The target is an acyl-CoA thioester hydrolase of the YbgC/YbaW family, from Spirochaetales. The site is its C-terminal helix, together with nearby loops and a little of the first strand.

Target sequence: MNGSLVSEEMTFKVEFYDVDSMRVAWHGNYVKFIERGRCALLDKIGYGYLQMVEDGYAFPVAELKIKYVRSLAFGDEARIKASLIEYENRLKIRYEIYNAKTGVLATKAESTQMAVKLQTGETCFVCPEKLITRVEKLLKK

The binder is a nanobody that starts as: DVQLQASGGGSVQAGGSLRLSCVASQNISSFVSVGWYRQVPGSQRERVALIVGDNILYAGSVEGRFTISRDNAKNSIYLQMNNLKPEDSAVYYCRALDGRPYWGQGTQVTVSS

Here is the predicted structure of the unmutated complex.
């Protein structure tokens, strides 16, 4: 019964440059698919990478976990859903990638990013005030 | 600036109850969110309960045992804590958010087995 998550979805097509010789998406390219989903979520929050830099922070990825459930083939349309699961001490995002036509889950992933002050290189264990505020404004809606 | 004064902490045996109160120095009824956080020394603070518009969010570990409420006439935020467990021991902080966060001083809750 507890609270809804801030999430965002986008679709993309598996292109020829995404696939290996078997015409399925190469496992390494999933990092790029995940980043696209992350950017869509952060744009919805209004705290994308440009806003992070303007606020004086970088958010390097500290951890990325990917579980490949089913392959995506050349020409498949995929839908990625990125969900914000933590934003107060670290930026933790869960990803689900589906084949958009069949609805079948292809991939699960989770990323963790820590804020780092651009001026000092210091890792922050409390996320920037602007990120927290913007997330909670969305939750109020 | 808004000042928040938290109170109501104390020592209790497991299974017991406590009620935390947080009084604001001015009207906070229009703020983005109000809520309670907790922190064990050496750990990062965590959200316990949050009121955001018509939504109430609880940490999974306290759902069903804790109830957040507010009284706008008294500029107060409450946390009713029932069926307390030793892992609930922490300093509890109230927070009110409007453009920026405002934090209370904290009140210690200690639950003994």
């Amino acid at each position: 019964m507890n609270g809804s998550l801030v999430s965002e979805e986008m679709t993309f097509k598996v292109e020829f440059y995404d696939v290996d010789s078997m015409r399925v998406a190469w496992h390494g390219n999933y990092v790029k698919f995940i980043e696209r989903g992350r950017c869509a979520l952060l744009d919805k929050i209004g705290y994308g990478y440009l806003q992070m830099v303007e606020d004086g922070y970088a958010f390097p990825v500290a951890e990325l976990k990917i579980k490949y459930v089913r392959s995506l083939a050349f020409g498949d349309e995929a839908r990625i859903k990125a969900s914000l699961i933590e934003y107060e001490n670290r930026l933790k995002i869960r990803y689900e990638i589906y084949n958009a036509k069949t609805g079948v889950l292809a991939t699960k992933a989770e990323s963790t990013q820590m804020a780092v002050k651009l001026q000092t290189g210091e890792t922050c264990f409390v996320c920037p005030e602007k990120l927290i505020t913007r997330v909670e404004k969305l939750l109020k809606k | 600036d808004v000042q928040l004064q938290a109170s109501g902490g104390g020592s209790v045996q497991a299974g017991g109850s406590l009620r935390l109160s947080c009084v604001a120095s001015q009207n906070i009824s229009s703020f983005v969110s109000v809520g309670w956080y907790r922190q064990v020394p050496g750990s990062q603070r965590e959200r316990v309960a949050l009121i955001v518009g018509d939504n109430i969010l609880y940490a999974g570990s306290v759902e069903g045992r804790f109830t957040i409420s507010r009284d706008n006439a008294k500029n107060s935020i409450y946390l009713q804590m029932n069926n307390l467990k030793p892992e609930d021991s922490a300093v509890y902080y109230c927070r009110a958010l409007d453009g920026r966060p405002y934090w209370g001083q904290g009140t210690q809750v200690t639950v003994s087995s």

Along the target's helix, the binder's Val32 rests against Glu136 and Lys137, Val52 against Leu139 and Lys140, Leu97 against Thr133 and Glu136, and Pro101 against Glu129. Target Glu136 also takes a hydrogen bond from binder Ser33 and a salt bridge from Arg95. From the nanobody's framework, Tyr37 and Arg47 meet target Glu88, and Gln44 meets target Phe125.

Nothing here has been measured: all structures and effects on binding are a model's predictions.

## Variant 1

Q: Binder Tyr58, in CDR2, has no lasting target contact, while Leu97, in CDR3, lies against target Thr133 and Glu136. What does Y58Q/L97N do?

A: It ranks far lower than the start, which remains the current lead. The model cannot place it reliably on the target. Asparagine may be a poor substitute for leucine's nonpolar bulk against the helix, though Y58Q could also contribute.

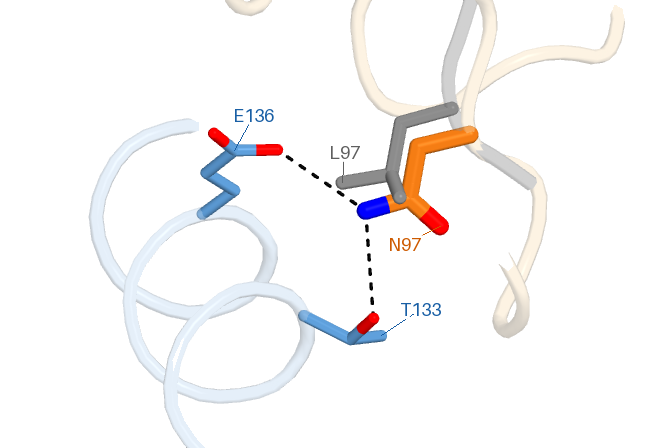
L97N beside target Thr133 and Glu136, with the old side chain gray, the new one orange and target residues blue. These views use one predicted model apiece and draw its polar contacts as dashes; a bond that most other predictions lack is treated as absent in the text.

## Variant 2

Q: Binder Gly53 (CDR2) grazes target Lys140, and binder Gly99 (CDR3) grazes target Thr133. How does G53P/G99D fare?

A: It is predicted to be very damaging, and no convincing complex emerges. Proline may forbid a backbone shape that glycine allows, or aspartate may sit badly near the helix's glutamates.

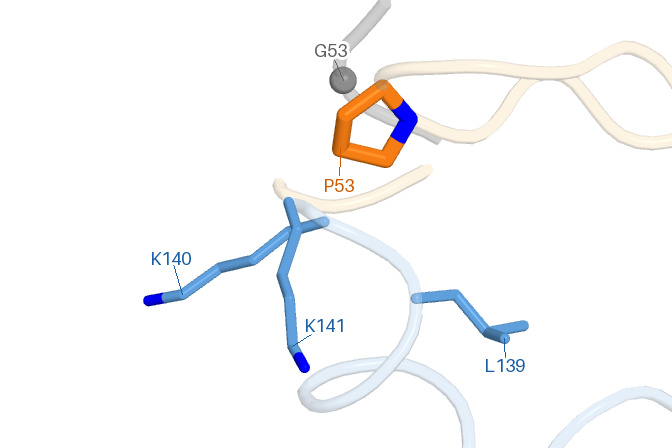
G53P with target Leu139, Lys140 and Lys141.

## Variant 3

Q: In the binder's CDR3, Gly99 skims target Thr133 and Pro101 leans on target Glu129. What follows from G99S/P101L?

A: The variant ranks higher and becomes the current lead, carrying both mutations forward. Ser99 has no stable contact, but Leu101 lies against target Glu129 and Ile132 and hydrogen-bonds to Glu129 through its backbone. Binder Val32 also reaches target Lys140, and binder Arg95 adds a salt bridge to target Glu88. Leucine plausibly helps by offering the backbone NH that proline lacks and a longer nonpolar reach, although neither mutation is tested alone.

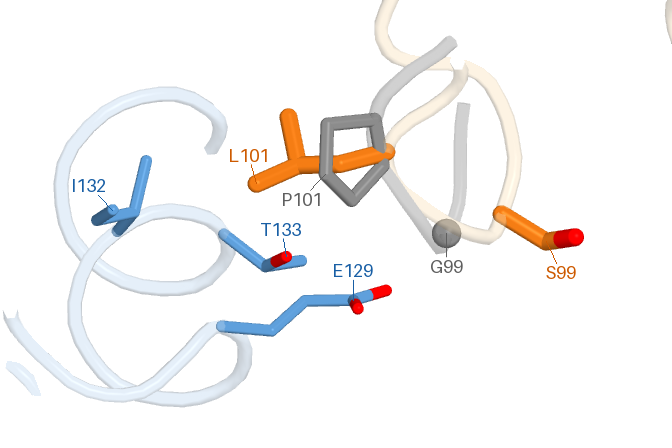
P101L and G99S with target Glu129, Ile132 and Thr133.

## Variant 4

Q: In CDR1, binder Val32 touches target Glu136, Lys137 and Lys140, and binder Ser33 hydrogen-bonds to Glu136. What happens with V32Y/S33Y?

A: This is a much poorer predicted binder than the current lead, and it docks differently. Tyr32 has no persistent partner, while Tyr33 meets target Ala58 and Pro60 and hydrogen-bonds to the backbone of Phe59. The two rings together probably do not fit against the helix.

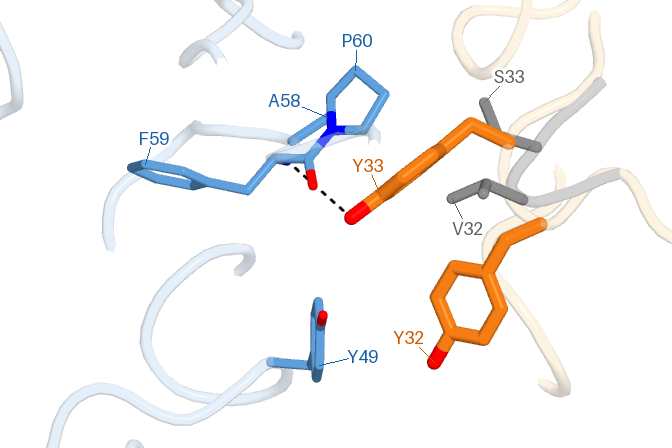
S33Y and V32Y with target Tyr49, Ala58, Phe59 and Pro60, the old binder laid onto the new pose.

## Variant 5

Q: Binder Val52 covers target Glu136, Leu139 and Lys140, its neighbour Gly53 brushes Lys140, and binder Leu97 contacts target Thr133 and Glu136. Where does V52H/G53E/L97T rank?

A: Far lower than the current lead, with no dependable placement. Two aliphatic contacts become more polar just as a glycine is lost, and any of these changes could be responsible.

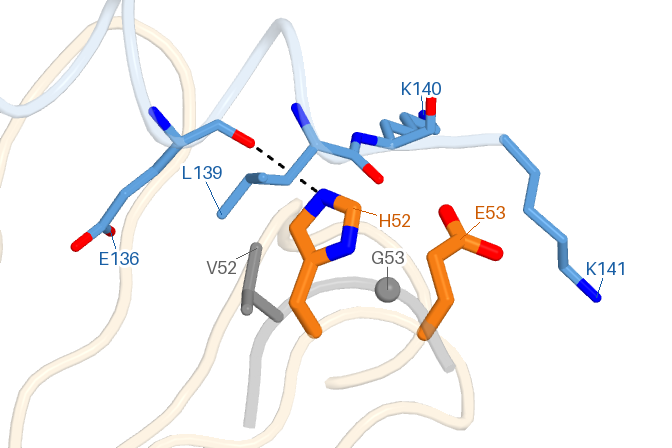
V52H and G53E with target Glu136, Leu139, Lys140 and Lys141.

## Variant 6

Q: Binder Leu50 (CDR2) only just reaches target Tyr87 and Glu136, and binder Arg100 (CDR3) only just reaches target Glu129. What is the effect of L50H/R100N?

A: The variant is expected to be a much weaker binder, and its position is uncertain. Such faint contacts do not explain the drop, though losing a positive charge near Glu129 may matter.

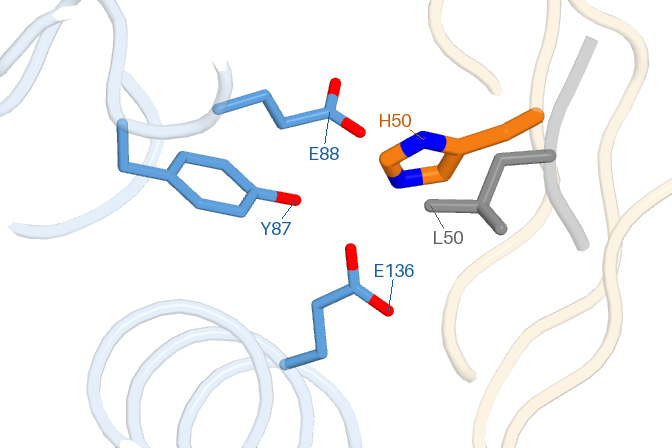
L50H with target Tyr87, Glu88 and Glu136.

## Variant 7

Q: Binder Leu57 (CDR2) brushes target Leu5, and binder Ser99 has no regular partner. How does L57M/S99G compare?

A: It is about level by the score, and the current lead is kept. Met57 grazes target Leu139, and the Gly99 backbone hydrogen-bonds to target Thr133. However, binder Val32, Leu97 and Leu101 lose their packing against target Lys140, Thr133 and Ile132, respectively. Gains and losses may cancel, and Ser99 appears dispensable.

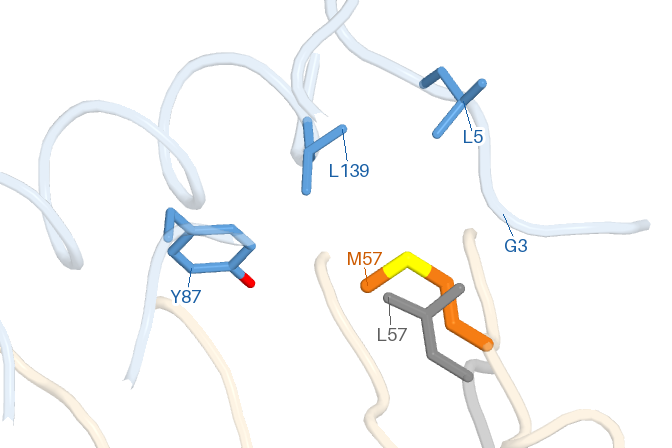
L57M with target Gly3, Leu5, Tyr87 and Leu139.

## Variant 8

Q: Binder Val52 sits against target Glu136, Leu139 and Lys140, binder Gly53 skims Lys140, and binder Leu101 holds target Glu129 and Ile132. What comes of V52K/G53E/L101M?

A: It is far inferior by the score, and the model settles on no clear arrangement. Two charged side chains may disrupt CDR2's fit at the helix end. G53E also appears in variant 5, but is isolated in neither.

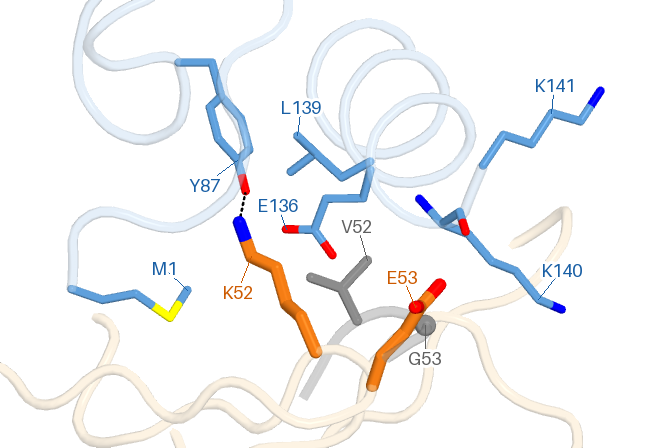
V52K and G53E with target residues including Tyr87, Glu136, Leu139 and Lys140.

## Variant 9

Q: Binder Val32 lies among target Glu136, Lys137 and Lys140. Binder Asn55 (CDR2) lightly touches target Leu139, and binder Leu101 engages target Glu129 and Ile132. What about V32E/N55M/L101M?

A: The combination is predicted to be severely damaging and yields no trustworthy complex. Despite the nearby lysines, Glu32 may be too long or be repelled by target Glu136, though the other mutations could share the blame.

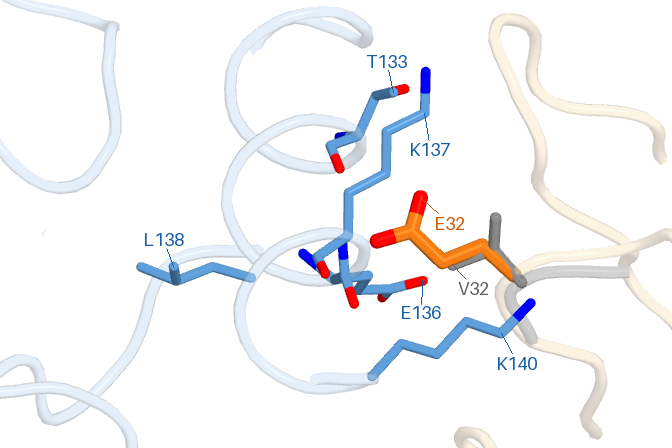
V32E with target residues including Glu136, Lys137 and Lys140, the variant laid onto the earlier design's pose.

## Variant 10

Q: Binder Ser30 (CDR1) and Gly53 both graze target Lys140, while binder Leu101 rests on target Glu129 and Ile132. How does S30T/G53V/L101V do?

A: It ranks far lower and cannot be docked with confidence. All three new residues branch close to the backbone, which may constrain the loops, and valine may fall short of target Ile132.

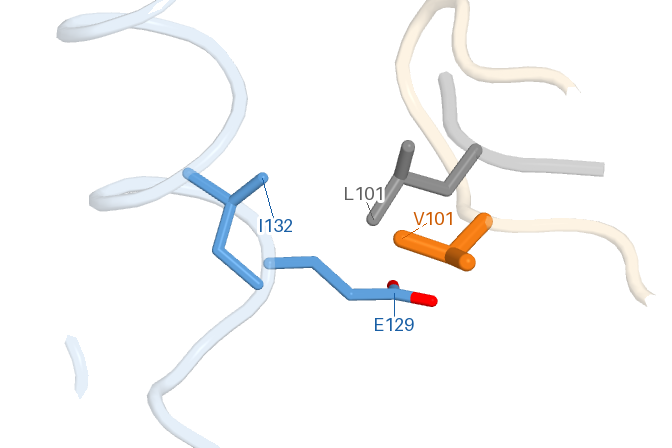
L101V with target Glu129 and Ile132.

## Variant 11

Q: Binder Leu50 makes marginal contact with target Tyr87 and Glu136, and binder Val52 presses against target Glu136, Leu139 and Lys140. What does L50R/V52Y bring?

A: A much poorer predicted binder. Yet Arg50 hydrogen-bonds to target Tyr87 and forms salt bridges with Glu88 and Glu136, while binder Tyr52 hydrogen-bonds to target Ser4 and still touches Leu139. These contacts do not explain the result. Burying arginine, or losing valine's fit against Glu136 and Lys140, may cost more than the new bonds return.

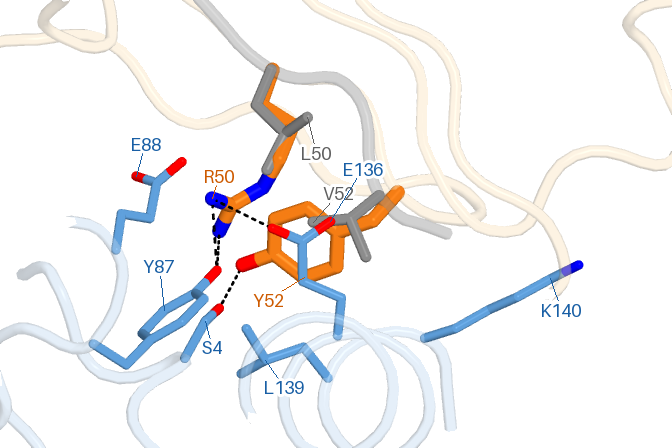
V52Y and L50R with target Ser4, Tyr87, Glu88, Glu136, Leu139 and Lys140.

## Variant 12

Q: Binder Ser33 hydrogen-bonds to target Glu136, binder Leu57 skims target Leu5, and binder Leu101 contacts target Glu129 and Ile132. Where does S33A/L57Y/L101P land?

A: It is far inferior by the score, with no reliable binding geometry. Alanine lacks serine's hydroxyl and proline lacks a backbone NH, so lost hydrogen bonds to both glutamates are a plausible cause.

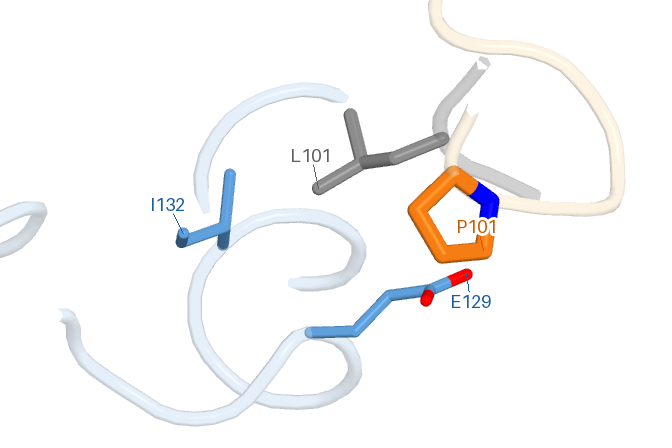
L101P with target Glu129 and Ile132, the variant laid onto the earlier design's pose.

## Variant 13

Q: In the binder's CDR1, Ser29 and Val34 have no sustained contact, and Phe31 brushes target Lys140. What results from S29D/F31L/V34I?

A: The set is predicted to be advantageous, and all three mutations join the current lead. Asp29 and Leu31 each hydrogen-bond to target Lys140 through their backbones, while binder Ile34 has no lasting partner. This suggests a better-placed loop, perhaps helped by aspartate's charge, but no single mutation can be credited.

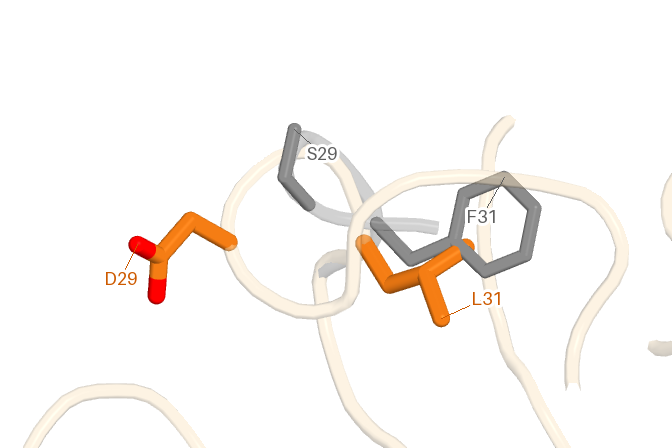
F31L and S29D, with no target residue near enough to be drawn.

## Variant 14

Q: Binder Leu97 lies on target Thr133 and Glu136, and binder Ser99 has no settled contact. How does L97F/S99I fare?

A: It ranks lower than the current lead. Phe97 keeps leucine's partners and adds target Lys137, while binder Ile99 finds none. Binder Arg100 loses a salt bridge that it makes with target Glu129 in the lead, and binder Leu101 trades target Ile132 for Thr133. The added bulk may shift CDR3 along the helix.

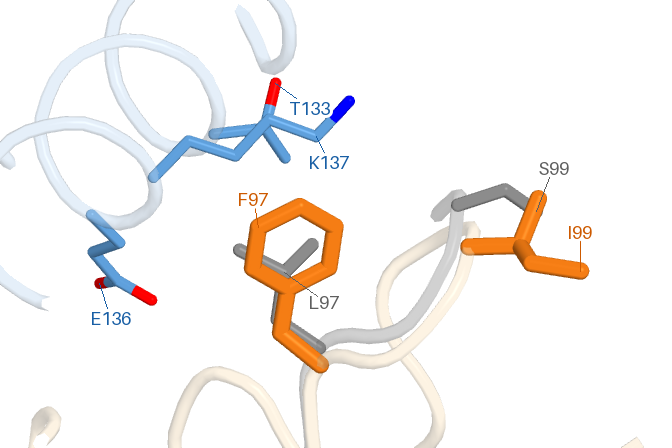
L97F and S99I with target Thr133, Glu136 and Lys137.

## Variant 15

Q: Binder Val32 still nestles against target Glu136, Lys137 and Lys140, with binder Ser33 bonded to Glu136. What does V32E/S33L do?

A: It is expected to give a far weaker binder. The nanobody docks differently, with Glu32 lacking a stable partner and Leu33 against target Ala58. As in variant 4, enlarging this pair and removing the serine seems incompatible with the original fit.

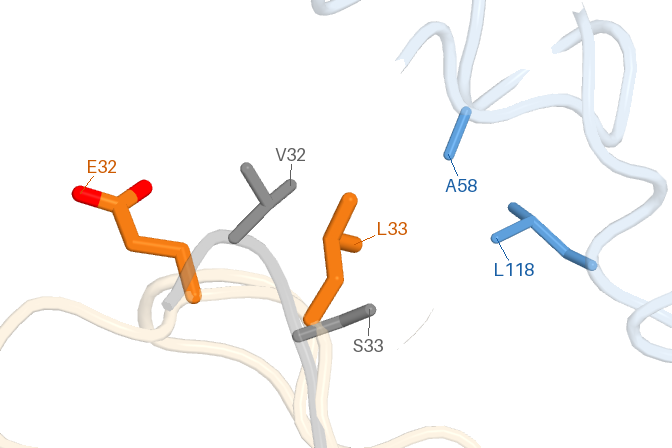
V32E and S33L with target Ala58 and Leu118, the old binder laid onto the new pose.

## Variant 16

Q: The backbone of binder Asp29 bonds to target Lys140, which binder Gly53 lightly touches. What follows from D29S/G53K?

A: The variant is inferior by the score. Ser29 has no steady partner, Lys53 merely grazes target Lys137 and Leu139, and binder Leu31 and Val52 lose their hold on Lys140. A new lysine near the target's lysines may be repelled. Since every variant replacing Gly53 ranks lower whatever the charge, size or backbone shape may matter more.

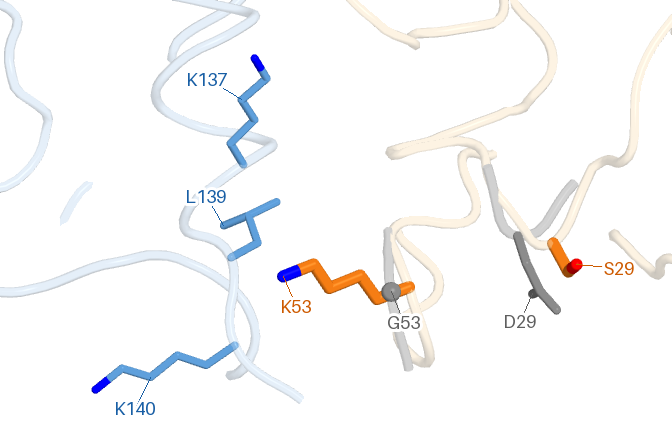
G53K and D29S with target Lys137, Leu139 and Lys140.

## Variant 17

Q: Binder Asp29 bonds to target Lys140, and binder Leu101 engages target Glu129 and Ile132. How does D29S/L101I compare?

A: It is predicted to be tolerated, ranking about the same, so the current lead stands. Ile101 preserves leucine's backbone hydrogen bond and packing, while Ser29 only skims Lys140. Binder Glu63 gains a hydrogen bond to the backbone of target Met1. Asp29 thus seems inessential, which points to G53K as the likelier problem in variant 16.

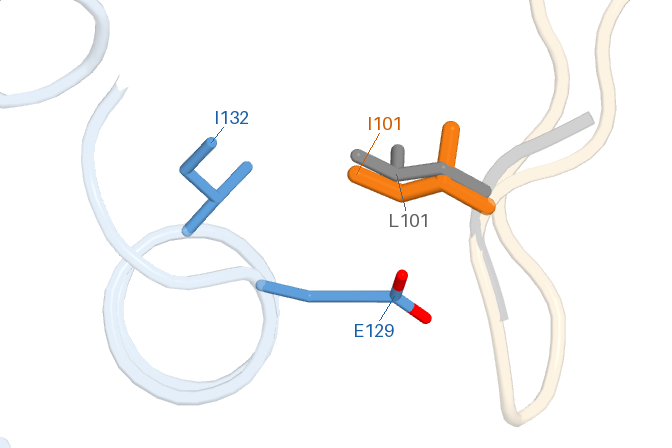
L101I with target Glu129 and Ile132.

## Variant 18

Q: Binder Ser30 grazes target Lys140, and binder Leu101 sits against target Glu129 and Ile132. What happens with S30W/L101W?

A: The variant ranks far lower. Both tryptophans keep their predecessors' contacts and binder Arg47 gains packing against target Glu88, but binder Arg100 loses its salt bridge to target Glu129. Crowding is a possible cause, though the contacts hardly account for so large a fall.

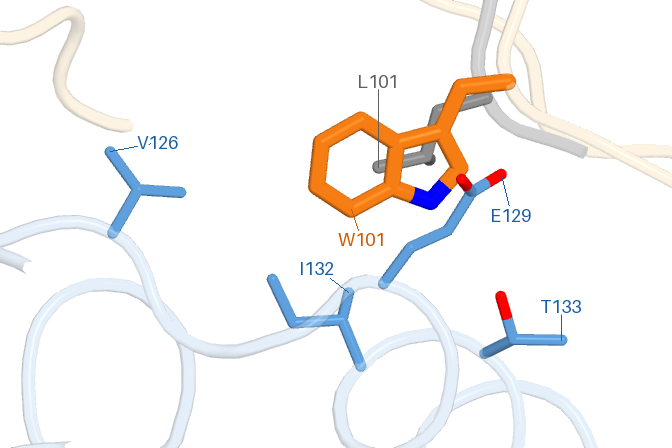
L101W with target Val126, Glu129, Ile132 and Thr133.

## What the target wants

The best design is variant 13, which carries S29D/F31L/V34I/G99S/P101L and is a far better predicted binder than the start, with a confidently modelled interface.

Final sequence: DVQLQASGGGSVQAGGSLRLSCVASQNIDSLVSIGWYRQVPGSQRERVALIVGDNILYAGSVEGRFTISRDNAKNSIYLQMNNLKPEDSAVYYCRALDSRLYWGQGTQVTVSS

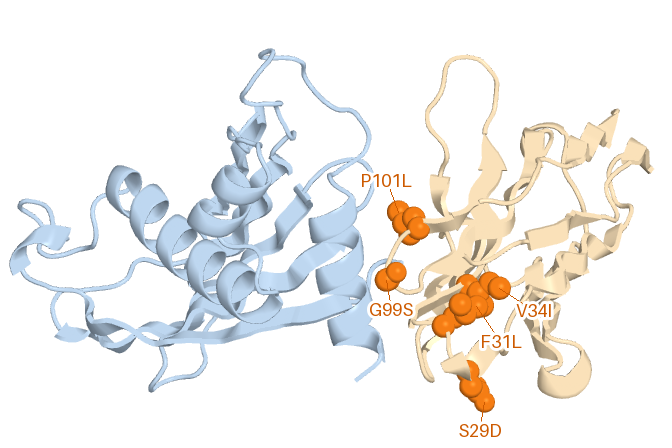
The whole final complex, with the target pale blue, the binder pale orange and side chains that differ from the start as orange spheres.

The predictions favor modest aliphatic side chains along the target's helix: binder Val32 and Val52 around target Glu136 and Lys140, binder Leu97 at target Thr133 and Glu136, and leucine or isoleucine at binder position 101, reaching target Ile132 while offering a backbone NH to Glu129.

They also favor polar partners for the target's glutamates. Glu136 pairs with binder Ser33 and Arg95, target Glu88 with binder Tyr37, Arg47 and Arg95, and target Glu129 with binder Arg100. At the helix end, the CDR1 backbone bonds to target Lys140, and binder Asn55 to the backbone of target Leu139.

Binder positions 29, 57 and 99 appear to allow some variation. The predictions disfavor variants that put bulky or charged residues at 32, 33 or 52, replace Gly53 or Leu50, or make position 97 polar or aromatic, although each warning rests on mutations made in combination. Extra contacts alone do not ensure a higher rank, and preserving the close fit along the helix appears to matter more.